# Minibinder variants against a Mesorhizobium methyltransferase

The target is a SAM-dependent methyltransferase from Mesorhizobium.

Target sequence: MSDPTTLFRTWMSHPFRAALLVPSGRALAVAMTREISSSQSPVVELGPGTGVFTRQLILRGVPQERIALIESATSFAHMLRRQFPTAALLDIDATELRRCDPFNGEKIGTVISSLPLLTMPAWRVFAILYGAFHILRPEGAVYQFTYGWRCPVPDSVLDRIGLEATFTEWVFANAPPAQVYRIARRPDAIGRA

Starting binder sequence: NDKDEELADALLGLMSEIKEKLKDEGKLEDLPAVDNQLWAEYVAAKDNDEWEAVLDKYEKIVQ

Co-folded model of the target and the binder:
């Protein structure tokens, strides 16, 4: 009964095989949003691109109107406005983040970043993270992925703002494999005073 | 501490002012060099007095 040709055709049609051919950004999106639910809203997303992480945030239970999207590329901004009409979209450079108030004074629960921090000079990374932690609640965090094999945030930036970056997981079902980091205020910064 | 936060806010405000000045003068291509130099001096400073001196120096340049 097991004709090899039939088995191969069945395997080629199988939803599991089709899922293996899907761009691996979904596995990264799951990893980046694993700790997020509506209680971690509002959420700011830096560099959402085509909205893969944005869709995952909604699946995690974050209402679309509780998401702010920071995207400076005009073509992505147009697509995101169509896909997520109730999300706040700010087509600005992420280094301007500290000047943003997309939720009328409400502090942000979580920031999700797809920005290529490893390719940026340290001052740009500083401006982005300082701005993120300016708008975040004290217990809030930034989730950042990198294709590198080390933390993408320079020590000078972490030290100057008082942050710690903690490796959370590898995402091997991604091409290339990615690392996810959680960046948060150092606990001893609260107790040092 | 409170002073560290005050100085960080001043640094970012100053970088924004430098950007606007260079933009108005049509010299935005110079921005990376100016920002990198400011950052390098800021990180090299070791106390609040040195940090303030760095910021004062660059505020005068923007004026």
């Amino acid at each position: 009964m097991s004709d090899p040709t039939t088995l191969f055709r069945t395997w080629m049609s199988h939803p599991f095989r089709a899922a293996l051919l899907v761009p691996s950004g979904r596995a990264l999106a799951v990893a980046m949003t694993r700790e997020i639910s509506s209680s971690q809203s509002p959420v700011v997303e830096l560099g959402p691109g085509t909205g893969v992480f944005t869709r995952q945030l909604i699946l995690r239970g974050v209402p679309q109107e509780r998401i702010a999207l920071i995207e400076s590329a005009t073509s992505f901004a147009h697509m995101l406005r169509r896909q997520f009409p109730t999300a706040a979209l700010l087509d600005i450079d992420a280094t301007e983040l500290r000047r943003c108030d997309p939720f009328n004074g409400e502090k942000i629960g979580t920031v999700i970043s797809s920005l290529p921090l490893l390719t940026m000079p340290a001052w740009r990374v500083f401006a982005i993270l300082y701005g993120a932690f300016h708008i975040l609640r004290p217990e809030g965090a930034v989730y950042q992925f990198t294709y590198g094999w080390r933390c993408p945030v320079p020590d000078s930036v972490l030290d100057r703002i008082g942050l710690e970056a903690t490796f959370t997981e590898w995402v091997f079902a991604n091409a290339p494999p990615a690392q996810v980091y959680r960046i948060a205020r150092r606990p001893d910064a609260i107790g040092r005073a | 501490n409170d002073k560290d936060e005050e100085l960080a806010d001043a640094l970012l405000g100053l970088m924004s002012e430098i950007k606007e000045k260079l933009k108005d003068e049509g010299k935005l291509e110079d921005l990376p060099a100016v920002d990198n130099q400011l950052w390098a001096e800021y990180v090299a400073a070791k106390d609040n007095d040195e940090w303030e001196a760095v910021l004062d120096k660059y505020e005068k340049i923007v004026q």

All structures and binding effects described here, however plausible, are computed predictions rather than measurements.

## Around target Arg160 and Phe126

The first variant is Gly13Tyr/Tyr42Asp. Binder Gly13 only grazes target Arg98, while Tyr42 lies against target Arg160 and hydrogen-bonds to it. Per the predictions, the pair appears to compromise binding. The variant has no reliable bound structure, so the cause is unclear: added bulk at 13, loss of the ring at 42, or both.

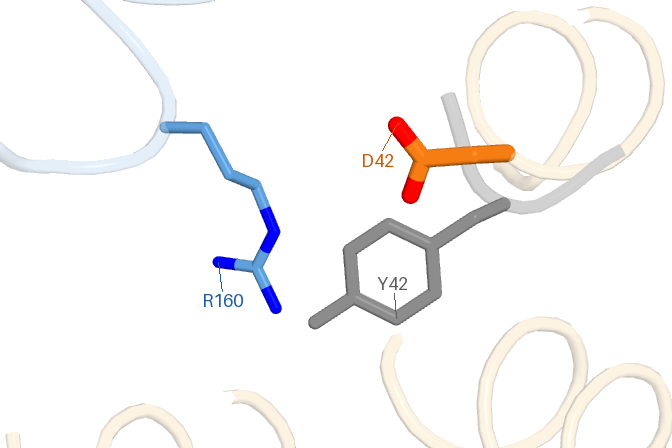
Tyr42Asp beside target Arg160, with the variant laid onto the earlier pose (old side chain gray, new one orange, target residues blue). Here and below, any dashes link polar atoms that lie close in one sampled model; only those that persist from model to model count as bonds in the text.

Asp4Glu lengthens an acidic side chain in binder helix 1 that just brushes target Arg160. The predicted binding outlook is likely neutral. Glu4 makes no lasting contact, suggesting a peripheral position, and the starting sequence remains the working design.

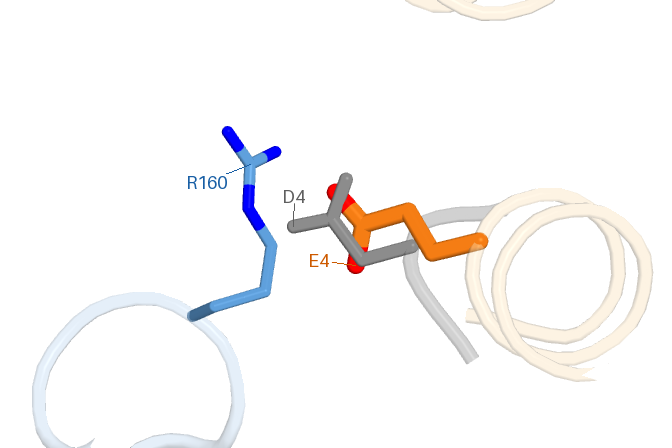
Asp4Glu with target Arg160.

Asp4Arg/Leu11Trp reverses that charge and enlarges binder Leu11, which rests on target Phe126. For this variant, the predicted strength of binding shrinks. It cannot be placed on the target with confidence. Tryptophan may be too large for the space beside Phe126, but its effect cannot be separated from that of the arginine.

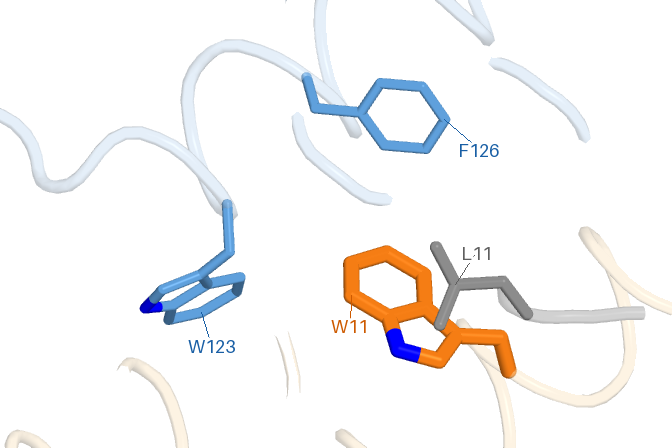
Leu11Trp with target Trp123 and Phe126.

## Target Trp123 and the Arg98–Arg99 loop

Asp35Gln replaces an aspartate in binder helix 2 that sits against target Trp123. In the model, it appears to boost binding greatly, and the variant becomes the working design. Gln35 touches the same ring, so a new partner does not explain the gain. A neutral amide probably costs less to shield from water beside an aromatic surface than a charged carboxylate does.

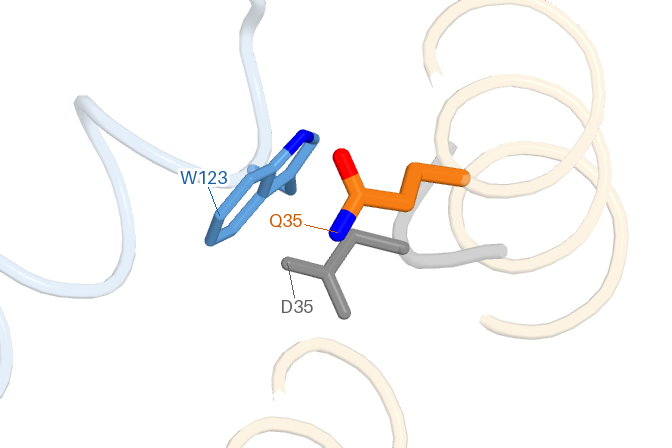
Asp35Gln with target Trp123.

Gly13Asp adds a side chain in binder helix 1, where the working design has no stable target contact. The computed binding outlook is likely positive, and the mutation is carried forward. Asp13 forms salt bridges with target Arg98 and Arg99, so complementing this positively charged loop is the likely benefit.

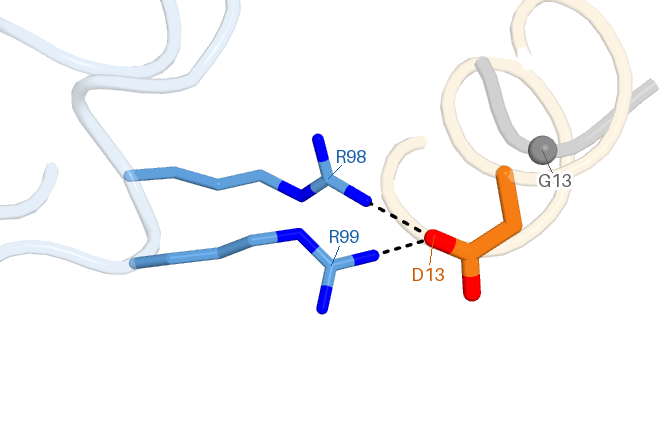
Gly13Asp with target Arg98 and Arg99.

Leu12Val shortens a binder side chain nestled among target Arg98, Phe126, Ala127 and Tyr130. Modelled binding strength shrinks sharply, and Leu12 stays. Val12 keeps the other partners but no longer reaches Tyr130, and a new hydrogen bond from binder Gln35 to target Trp123 does not compensate. Valine probably underfills this hydrophobic patch, and its branching also suits a helix less well.

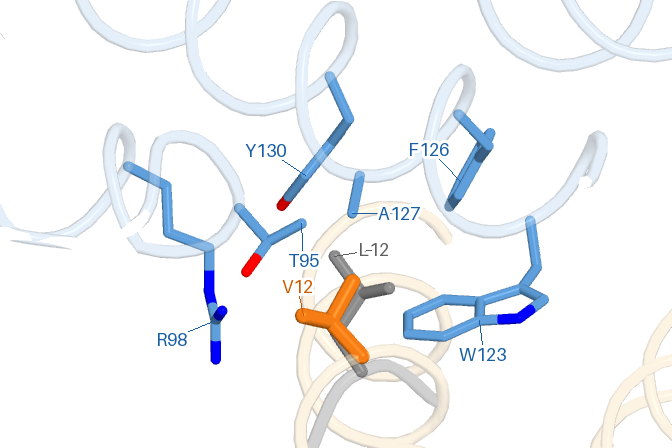
Leu12Val with target Thr95, Arg98, Trp123, Phe126, Ala127 and Tyr130.

Met15Phe puts a ring where the binder's methionine leans on target Trp123. Per the predictions, it appears to compromise binding severely. Phe15 still meets Trp123, but binder Ala8 loses touch with target Phe126. The rigid ring may displace helix 1 where the flexible methionine can adapt.

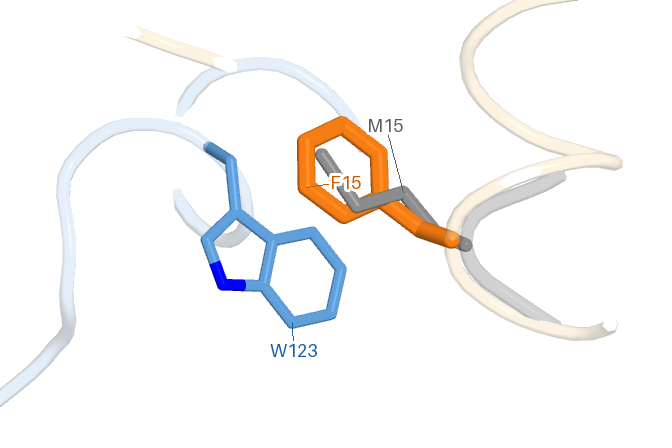
Met15Phe with target Trp123.

Trp39Ser removes the large ring in binder helix 2 that spans target Ala122, Trp123, Phe126 and Val157. The predicted binding outlook is strongly negative. No dependable bound arrangement emerges, plausibly because a small, polar serine cannot cover this broad nonpolar surface.

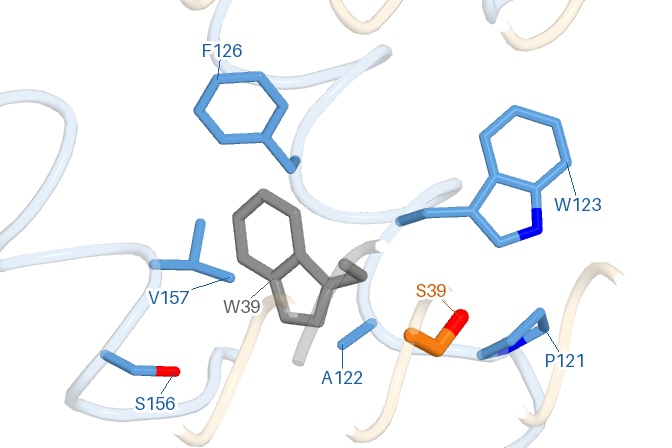
Trp39Ser with target Pro121, Ala122, Trp123, Phe126, Ser156 and Val157.

Gln35Tyr exchanges the binder's glutamine against target Trp123 for an aromatic residue. Computed binding strength falls steeply, so Gln35 is retained. Tyr35 still contacts Trp123, and binder Asn36 regains a hydrogen bond to it, so the contacts do not explain the loss. Taken with the aspartate result, it suggests a preference for a side chain that is both uncharged and slim.

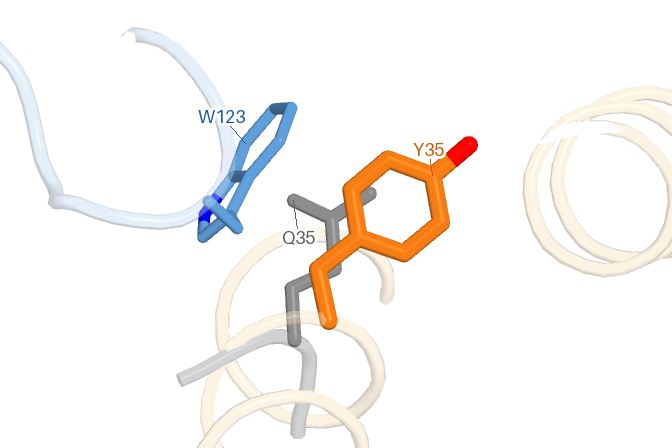
Gln35Tyr with target Trp123.

## The charged edges at target Glu96 and Arg160

Ser16Lys/Trp51Arg alters binder helices 1 and 3. In the working design, Ser16 only skims target Glu96, and Trp51 has no persistent target contact. In the model, the pair appears to boost binding, and both mutations are carried forward. Lys16 forms a salt bridge with Glu96, and Arg51 lies against target Arg160. Each also sits near a like charge, Lys16 by target Arg99 and Arg51 by Arg160. The new contacts may outweigh that repulsion, but neither mutation can be credited alone.

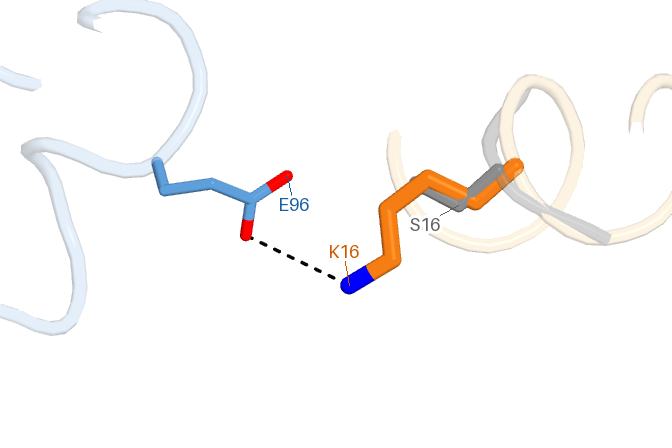
Ser16Lys with target Glu96.

## The aromatic face at target Phe126 and Tyr130

Ala8Leu enlarges a small binder residue tucked against target Phe126 and Tyr130. The modelled binding outlook is likely negative. Leu8 keeps these partners, but binder Glu5 loses its backbone hydrogen bond to Tyr130, Leu11 leaves Phe126, and Lys16 moves away from target Arg99. The extra bulk seems to shift helix 1.

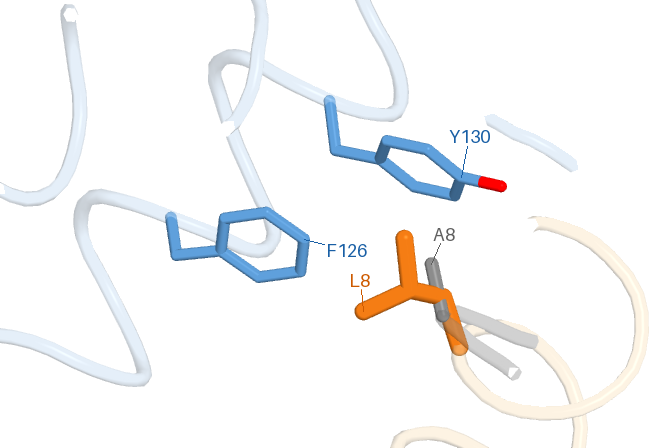
Ala8Leu with target Phe126 and Tyr130.

Trp39Phe trims the binder ring that now covers target Ala122, Trp123, Phe126, Ser156, Val157 and Arg160. For this variant, the predicted strength of binding persists, and the working design keeps Trp39. Phe39 gives up Ser156 and Arg160 but holds the hydrophobic partners, which probably matter most.

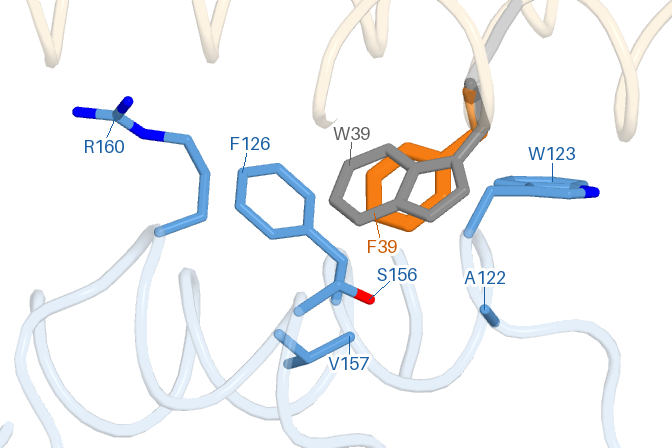
Trp39Phe with target Ala122, Trp123, Phe126, Ser156, Val157 and Arg160.

Asp9Gln/Trp39Phe repeats that swap and neutralizes binder Asp9, which forms a salt bridge with target Arg98 and both touches and hydrogen-bonds to target Tyr130. Per the predictions, the pair appears to compromise binding heavily. Gln9 rests on Arg98 with a hydrogen bond in place of the salt bridge and loses Tyr130, while Phe39 behaves as before. Since Trp39Phe alone is tolerated, Asp9Gln is the likelier cause, though a joint effect is possible.

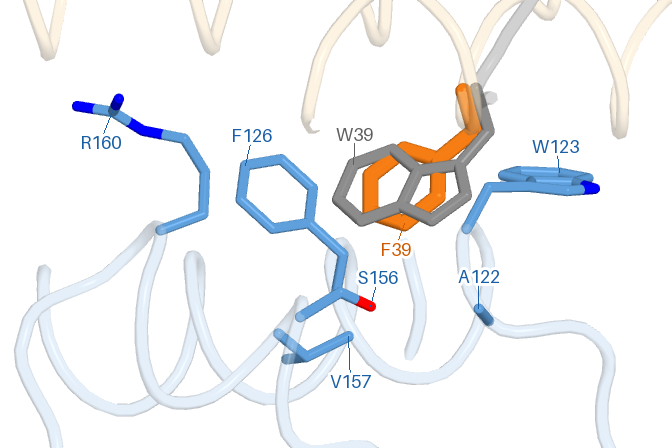
Trp39Phe in the double variant, with target Ala122, Trp123, Phe126, Ser156, Val157 and Arg160.

Glu5Gln/Leu11Tyr changes binder Glu5, which has a backbone hydrogen bond to target Tyr130, and Leu11, which lies on target Phe126. The computed binding outlook is strongly negative. Both contacts survive, leaving the drop unexplained. Crowding at 11 would fit the earlier tryptophan variant, but both variants also remove a negative charge near the binder's N-terminus.

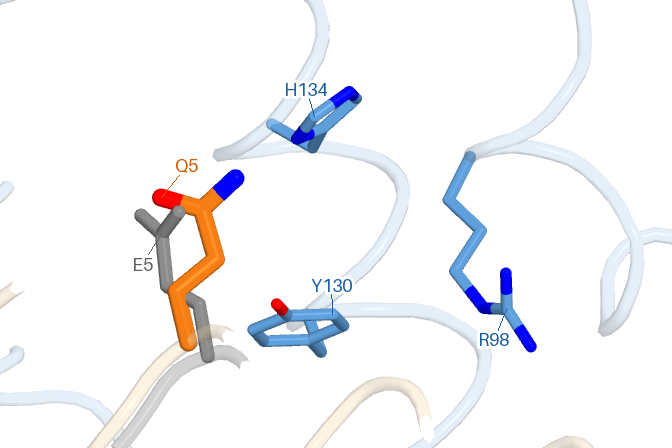
Glu5Gln with target Arg98, Tyr130 and His134.

Asp9Glu lengthens the binder acid that engages target Arg98 and Tyr130. Predicted binding strength holds about level, and Asp9 stays. Glu9 preserves the salt bridge, hydrogen bond and packing, although binder Glu5 loses its backbone hydrogen bond to Tyr130. Charge seems to matter more here than length.

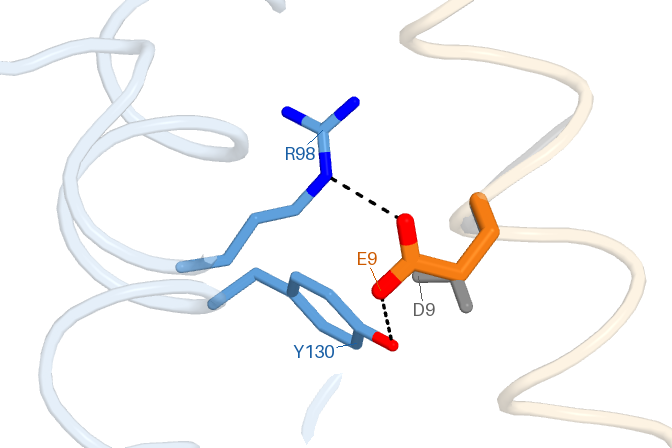
Asp9Glu with target Arg98 and Tyr130, the old binder laid onto the new pose.

## The whole interface

The best design overall carries Gly13Asp/Ser16Lys/Asp35Gln/Trp51Arg. It is predicted to bind far better than the starting binder, and its interface is modelled with confidence.

Final binder sequence: NDKDEELADALLDLMKEIKEKLKDEGKLEDLPAVQNQLWAEYVAAKDNDEREAVLDKYEKIVQ

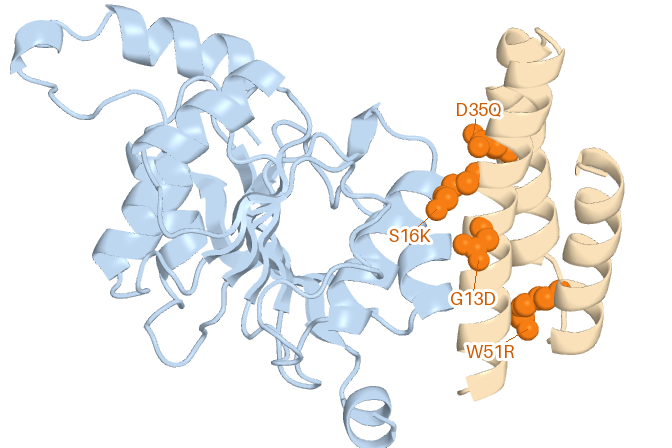
The final complex, with the target pale blue, the binder pale orange and side chains that differ from the start as orange spheres.

The predictions favor a closely fitted hydrophobic center over target Trp123, Phe126 and Tyr130. On the binder, this means a small alanine at 8, leucine at 12, flexible methionine at 15, and tryptophan or phenylalanine at 39, with neutral glutamine at 35. Leu11 and Tyr42 are sensible to keep, though the evidence for them comes only from paired mutations.

Around that center, the predictions favor acids at binder positions 9 and 13, facing target Arg98 and Arg99. Binder Lys16, by target Glu96, and Arg51, by target Arg160, are supported as a pair. The changes to avoid are added bulk at 8, aromatic rings at 15 or 35, a shorter side chain at 12, a small polar one at 39 and, probably, loss of the charge at 9.